How a small helical binder is adapted to a VapC family toxin

The target is a type II toxin-antitoxin system VapC family toxin from the TACK group, and the binder is a minibinder of 78 residues.

Target sequence: MRLVLDTSFLLELRKGKYSDLLREESVDVGDVGISILSLYELLVGAYYLREKGDYSELLWLDSLLRWVSIYPLDEEGIRLAAQLKANSMRRGDVYPDMDLLIATSVRPSKILTCDEDHERMRDELREHGIEVVMCGKGHRGKRDA

Starting binder sequence: GVDREGAERLLRAFEAVGDDAPEAEKREVKRQFRDFLRREAERTSDPEDRAYYRDLADNVDGYSIRALGIIVLLRFFS

Folding the sequences together gives this model.
């Protein structure tokens, strides 16, 4: 089981929120990482600041990569994302590509996210071995006892 | 502000110990982080940061070393 940290969760954790959720969900996982697409999102912001002479985000991101794995896209994940995308189009409730590809990049997995678009996908993702763990929603109640 | 040198030492200590280390070694680096957090709670003028640091310090033992490394990096280096 691998734990995927979405960009939305990383940003909230940076603000001092949801450290207990990271504690709870990182127990007994084989690895913790980010999607290569989340790396892309972080790099966009870092390069934007670098062009203004602020290198702090690039340095921070380099350090982050020592603590988390980077999960690449693969054909299996892309095929699943395409299937789920097509299904969402048929329902008229279209899933955003970035969020979908992030969610399907690793399985079996848990994805720790504050993004409501991932919540919309929860039931379909669960059918494929991907558990969506949302910020602030009942997650503190997963404790034994 | 924040004690950057202390945060850097903690990050290196977590990197050296890791989650596969003996429990005594993990307890020691967790104790160091707890002490750091309590000092930062006393130093900060921000009541939200103070509450956060104290809550984190009270619960350090429940975190994996990797989770602590992520938290130190995200919270104290950005």
């Amino acid at each position: 089981m691998r734990l995927v940290l979405d960009t939305s969760f990383l940003l909230e954790l940076r603000k001092g929120k949801y450290s207990d959720l990271l504690r709870e969900e990182s127990v007994d996982v084989g690895d913790v990482g980010i999607s290569i697409l989340s790396l892309y999102e972080l790099l966009v912001g870092a390069y934007y600041l670098r062009e203004k002479g602020d290198y702090s985000e690039l340095l921070w991101l380099d350090s982050l990569l020592r603590w988390v794995s980077i999960y690449p896209l693969d054909e299996e994940g892309i095929r699943l994302a395409a299937q789920l995308k097509a299904n969402s189009m048929r329902r008229g409730d279209v899933y955003p590509d970035m969020d979908l590809l992030i969610a399907t990049s690793v399985r079996p997995s848990k994805i720790l996210t504050c993004d409501e678009d991932h919540e919309r996908m929860r039931d379909e993702l669960r059918e494929h071995g991907i558990e969506v763990v949302m910020c602030g929603k009942g997650h503190r109640g997963k404790r034994d006892a | 502000g924040v004690d950057r040198e202390g945060a850097e030492r903690l990050l290196r200590a977590f990197e050296a110990v890791g989650d596969d280390a003996p429990e005594a070694e993990k307890r020691e680096v967790k104790r160091q982080f707890r002490d750091f957090l309590r000092r930062e709670a006393e130093r900060t003028s921000d009541p939200e940061d103070r509450a956060y640091y104290r809550d984190l310090a009270d619960n350090v033992d429940g975190y994996s070393i990797r989770a602590l490394g992520i938290i130190v990096l995200l919270r104290f280096f950005s």

Every structure and every verdict below comes from computation; none of it has been measured at the bench.

The binder's F77 lies in the loop at the very end of the chain, at the edge of the target's W60. What does the mutation F77L do? It is predicted to be strongly helpful, and the new design becomes the working design. L77 still only grazes W60, so the gain doesn't show at the mutated residue itself. Nearby, the binder's S78 now rests against W60, and Y52 forms a hydrogen bond with the target's S19, while Y63 gives up one of its own bonds to S19. A smaller, still greasy side chain may let the tail settle more easily.

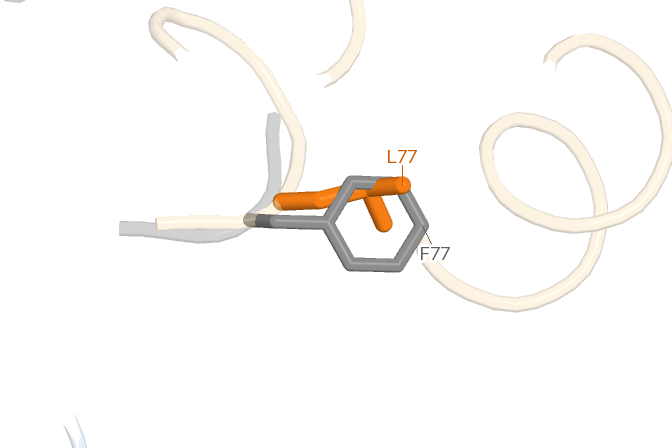
Close-up of F77L, with the old side chain in gray and the new one in orange; target residues are blue in these views, but none is close enough to be drawn here. In every panel, a dashed line is a polar contact in that particular model; a bond that most other predictions lack is treated as absent in the text.

Next consider the other end of the chain. V2 sits in the opening loop and has no steady contact with the target. How much should V2I matter? It is predicted to be harmless, with no real change either way, and the working design stays as it was. I2 touches the target no more than V2 did. Swapping one greasy side chain for a slightly larger one, away from the interface, plausibly leaves binding alone.

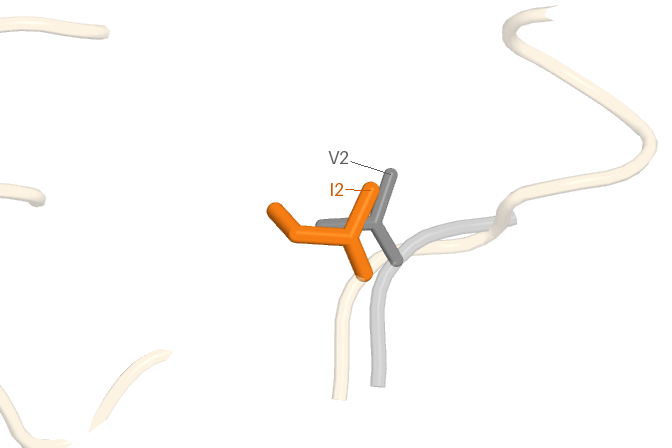
Close-up of V2I; no target residue is close enough to be drawn.

Return to position 77, where the working design now has leucine at the edge of the target's W60. What if that residue carries a negative charge, as in L77E? The mutation is predicted to destabilize the complex strongly, so L77 stays. E77 loses even the light touch on W60, and the neighbouring S78 no longer lies against the target's R14. The likely reason is polarity: a charged group is a poor replacement for a greasy one beside a large aromatic ring.

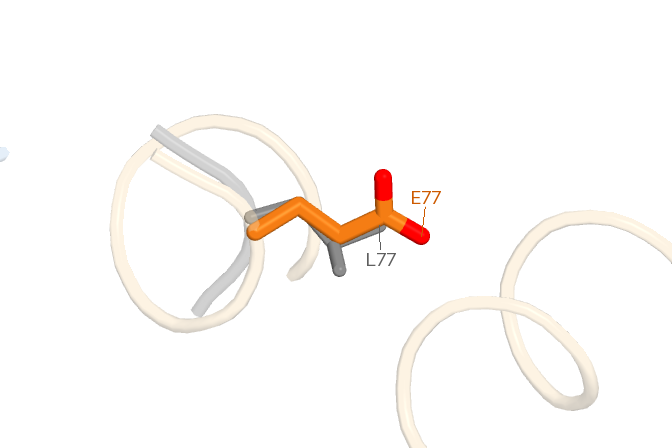
Close-up of L77E; no target residue is close enough to be drawn.

Two mutations now come together: L11I in helix 1, where L11 lies against the target's W67, and I70V in helix 4, where I70 lies against V68. Can both side chains be reshaped at once? The pair is predicted to be strongly harmful and is not kept. I11 still covers W67, but V70 only skims the target's L5, L13, W67 and V68. Elsewhere, Y52 trades its hydrogen bond with S19 for simple contact, and L73 shifts from W60 to W67. Valine's shorter side chain may fill the space near V68 less well, but with two changes made together, neither can be blamed alone.

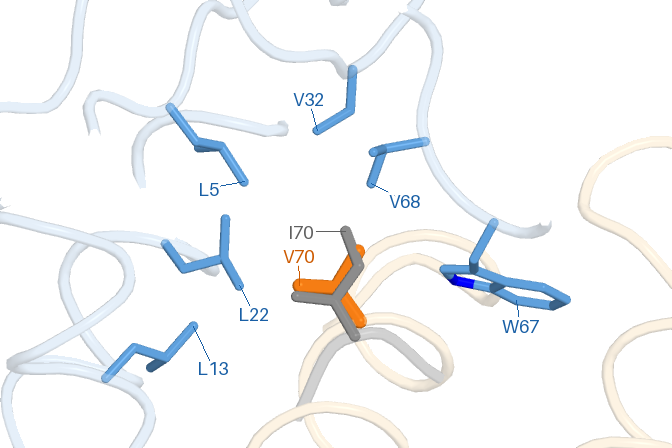
Close-up of I70V, with the target's L5, L13, L22, V32, W67 and V68.

F14, also in helix 1, presses its ring against the target's W67. Does the contact need an aromatic side chain, or will F14L do? The mutation is predicted to be harmless, and the working design keeps F14. L14 rests against W67 just as F14 did, and no other contact changes. Both side chains are large and greasy, which is probably what this spot asks for.

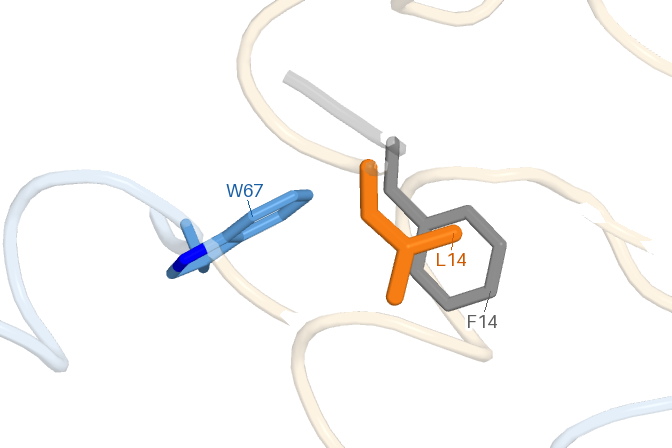
Close-up of F14L, with the target's W67.

What follows when E15I in helix 1 is combined with L73M in helix 4? Together they are predicted to be harmful, so both original residues remain. I15 covers the target's W67 as E15 did. M73 keeps its contacts with S63 and L64, exchanges packing against W60 for packing against W67, and gains a hydrogen bond from its own backbone to W60. L74 also picks up L64. On paper little is lost, so the contacts don't explain the result, and the pair can't be separated.

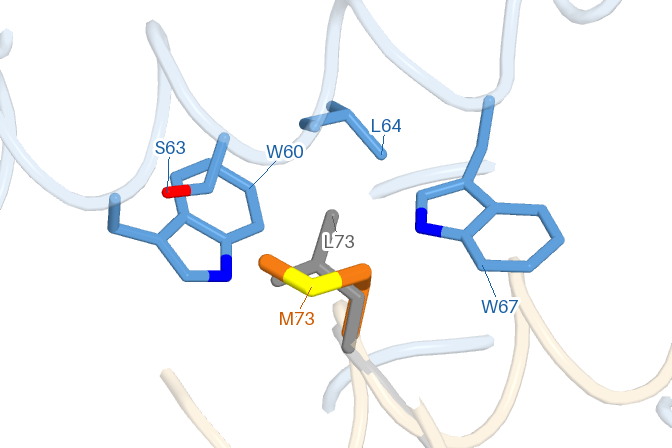
Close-up of L73M, with the target's W60, S63, L64 and W67.

Another pair joins L10V in helix 1, at a residue without steady target contact, to A67L in helix 4, where A67 lies against the target's L22. Is there room for more bulk at position 67? The pair is predicted to be helpful, and the design carrying both becomes the working design. L67 keeps L22 and reaches S26 as well, whereas V10 touches nothing on the target. Around them, Y63 regains a hydrogen bond to S19 and R66 gains one to S69, though Y52 loses its bond to S19, R66 leaves V32, and L73 moves from W60 to W67. The larger greasy surface at 67 is a plausible source of the gain, but L10V came along with it.

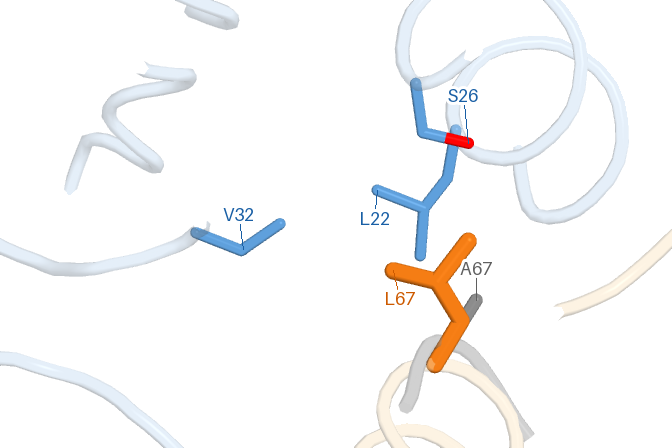
Close-up of A67L, with the target's L22, S26 and V32.

L73 now packs against the target's S63 and W67, and its backbone forms a hydrogen bond with W60. Could a ring serve there, if L73F is made together with I65L, also in helix 4? The two are predicted to be harmful, and the working design is unchanged. L65 grazes W67 exactly as I65 did. F73 covers W60, S63 and L64 but loses W67 and the backbone bond, while I70 gains contact with W67. The trade looks fairly even, so the contacts give no clear reason, and the blame can't be divided.

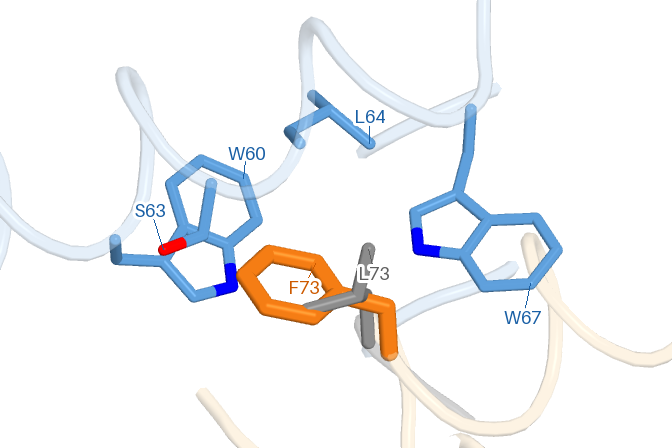
Close-up of L73F, with the target's W60, S63, L64 and W67.

How much does the length of the side chain at position 67 matter? L67V tests it alone. The mutation is predicted to be harmful, so L67 stays. V67 still meets the target's L22 but no longer S26. The binder also loses N59's contact with R23, I71's with L22 and a hydrogen bond from Y63 to S19, gaining only one from Y52 to S19. Valine is greasy but shorter, which probably explains the lost reach.

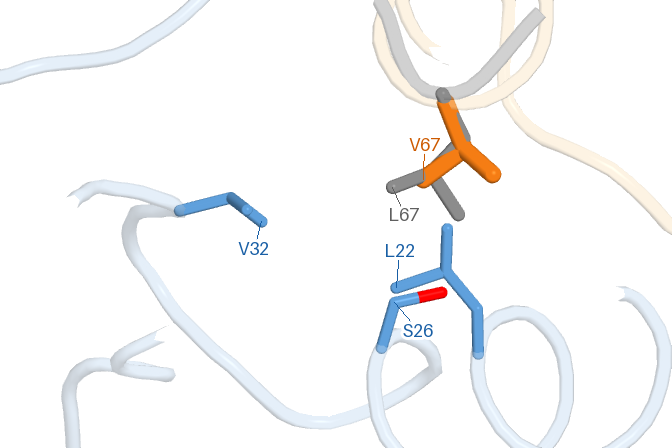
Close-up of L67V, with the target's L22, S26 and V32.

E8 is in helix 1, with no steady contact to the target. Does reversing its charge, with E8R, disturb the binding? It is predicted to be harmless, and E8 is retained. R8 makes no steady contact either. There are small shifts elsewhere: L73 gains W60 and L64 but loses W67, and F14 also loses W67. A charge that meets nothing on the target probably counts for little.

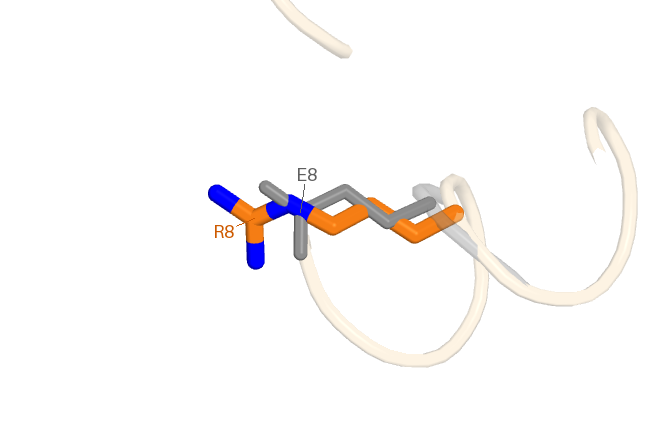
Close-up of E8R; no target residue is close enough to be drawn.

One turn earlier in the same helix, E5 is likewise out of contact. What if its charge is removed altogether, with E5A? This too is predicted to be harmless, leaving the working design as it was. A5 has no steady contact, and the rest of the interface is unaltered, as one might expect where the side chain takes no part in it.

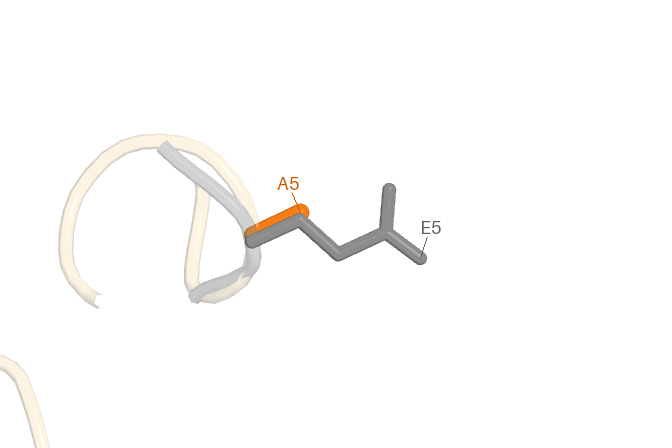
Close-up of E5A; no target residue is close enough to be drawn.

In helix 3, L56 just reaches the edge of the target's S19. Would a larger, aromatic side chain do more there, as L56F? The mutation is predicted to be harmful, and L56 stays. F56 has no steady contact with the target, and N59 loses its contact with R23. The bulkier ring may fit poorly at this edge, though such a small change in contacts doesn't settle the matter.

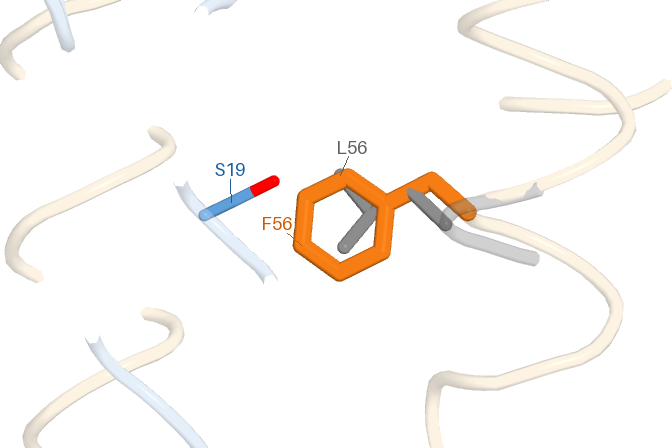
Close-up of L56F, with the target's S19.

R66 in helix 4 looks like the busiest residue of the binder. It forms a salt bridge with the target's D31, hydrogen bonds to the backbone of V32 and W67 and to S69, and rests against W67. Can all this be given up for R66L? The mutation is predicted to be harmless, though the arginine is kept. L66 loses the salt bridge and the hydrogen bonds, yet stays against W67 and adds V32. N59 drops R23. Greasy contact may make up for the lost charge pairing.

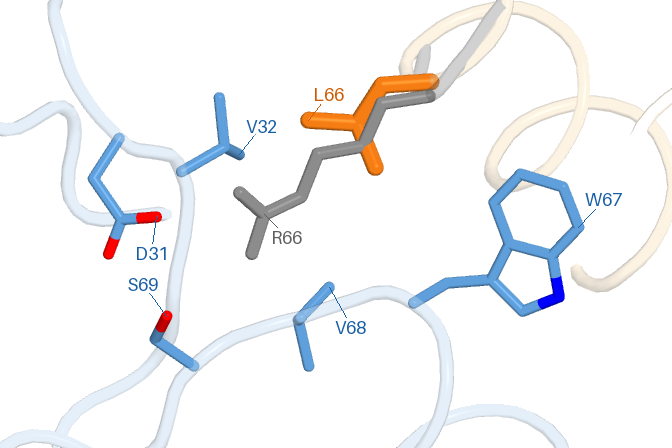
Close-up of R66L, with the target's D31, V32, W67, V68 and S69.

Y63, in the loop before helix 4, hydrogen-bonds to S19 and to its backbone, and lies against the target's S19 and R23. What becomes of the site with Y63K? The mutation is predicted to destabilize the complex strongly, and Y63 remains. The modelling can't place the variant reliably, so its new contacts are unknown. Lysine lacks tyrosine's ring and brings a positive charge near R23, which is also positive; that is a likely reason.

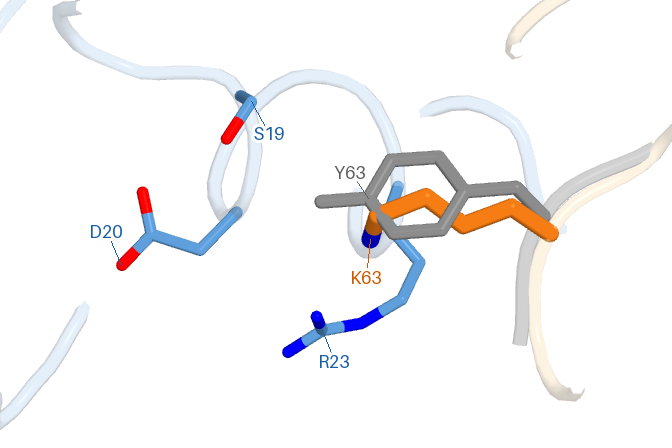
Close-up of Y63K, the variant laid onto the earlier design's pose, with the target's S19, D20 and R23.

Does position 66 accept a different positive side chain? R66K is made here with V72L, at a helix 4 residue that has no steady target contact. The pair is predicted to be harmless, and neither change is carried forward. K66 keeps the salt bridge with D31 and the hydrogen bond to the backbone of V32 but loses its contacts with W67 and S69. L72 still meets nothing, R75 comes to rest against K15, and N59 leaves R23. Keeping the positive charge opposite D31 may be enough.

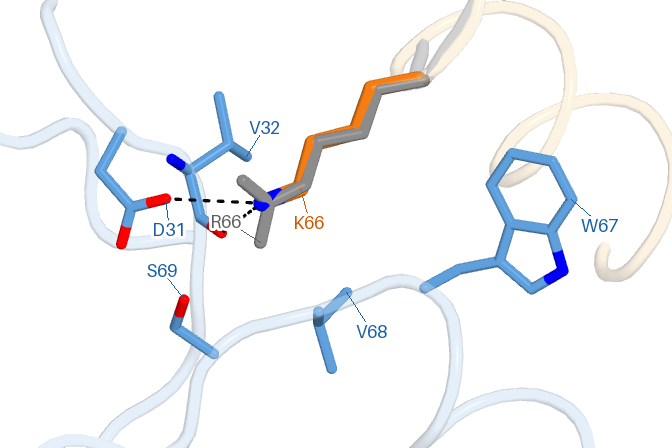
Close-up of R66K, with the target's D31, V32, W67, V68 and S69.

The same R66K can be paired with L67F, which puts a ring where L67 covers the target's L22 and S26. Do they work together? They are predicted to be strongly harmful, and the working design keeps R66 and L67. No trustworthy placement of the complex emerges, so the new contacts can't be read. Since R66K was tolerated beside V72L, the bulky ring at 67 is the likelier problem, but L67F was never tried alone.

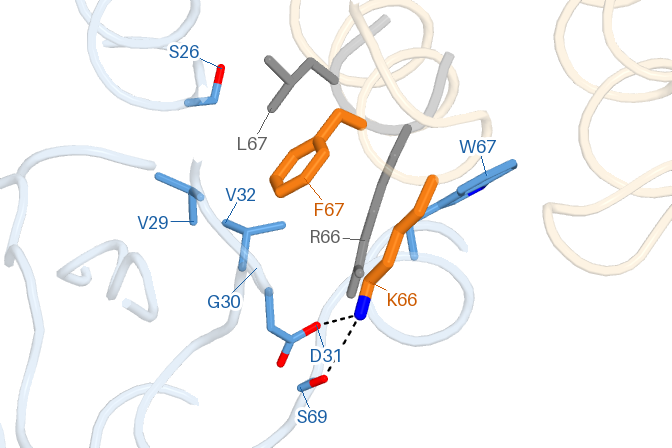
Close-up of R66K and L67F, with the target's S26, V29, G30, D31, V32, W67 and S69.

Can a residue that doesn't touch the target still matter? V72A makes the side chain at position 72 smaller. The mutation is predicted to be helpful, and its design becomes the working design. A72 has no steady contact, just like V72. Around it, I71 gains the target's S19, L73 gains L64, and R75 forms a hydrogen bond to the backbone of R14. Against that, L73 loses W67 and its backbone bond to W60, and N59 loses R23. The smaller side chain may let its neighbours settle differently, but the contacts alone don't prove it.

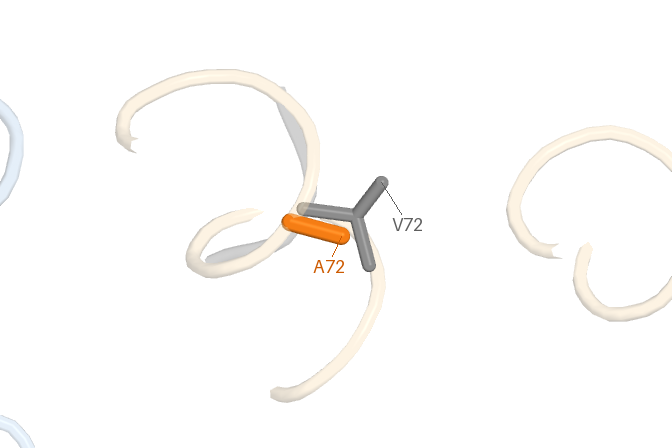
Close-up of V72A; no target residue is close enough to be drawn.

This last design is the best of all, carrying L10V, A67L, V72A and F77L, and it is predicted to be far better than the starting one.

Final binder sequence: GVDREGAERVLRAFEAVGDDAPEAEKREVKRQFRDFLRREAERTSDPEDRAYYRDLADNVDGYSIRLLGIIALLRFLS

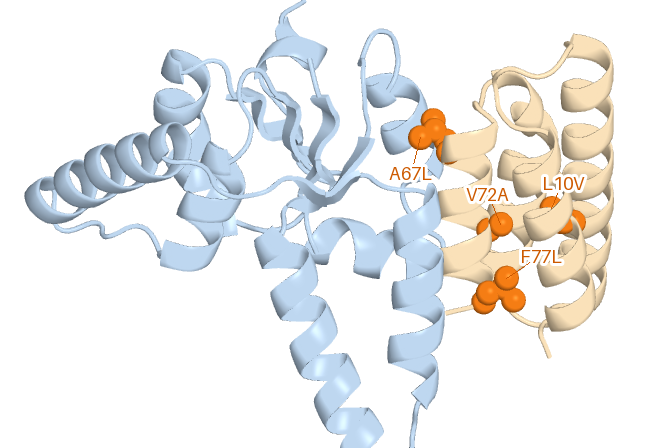
The whole final complex, target in pale blue and binder in pale orange, with the side chains that differ from the start as orange spheres.

What, then, does this target want from a binder? The predictions favor a greasy face on helices 1 and 4, set against the target's W60, L64, W67 and L22. At 14, phenylalanine and leucine serve equally well. At 67, leucine is favored over valine; it also did better than alanine, though L10V came with that change, and phenylalanine is doubtful. Leucine at 73 and isoleucine at 70 are worth keeping, with the caution that their replacements were always tested in pairs. At 77, leucine is favored over phenylalanine, and a negative charge should be avoided.

Polar groups matter at fewer places. Tyrosine at 63, meeting S19 and R23, is worth protecting, and lysine there is to be avoided. At 66, arginine pairs with D31, but leucine is tolerated, as is lysine in one of its two pairings. Away from direct contact, positions 2, 5 and 8 accept change freely, while a small residue at 72 is favored, for reasons the contacts leave open.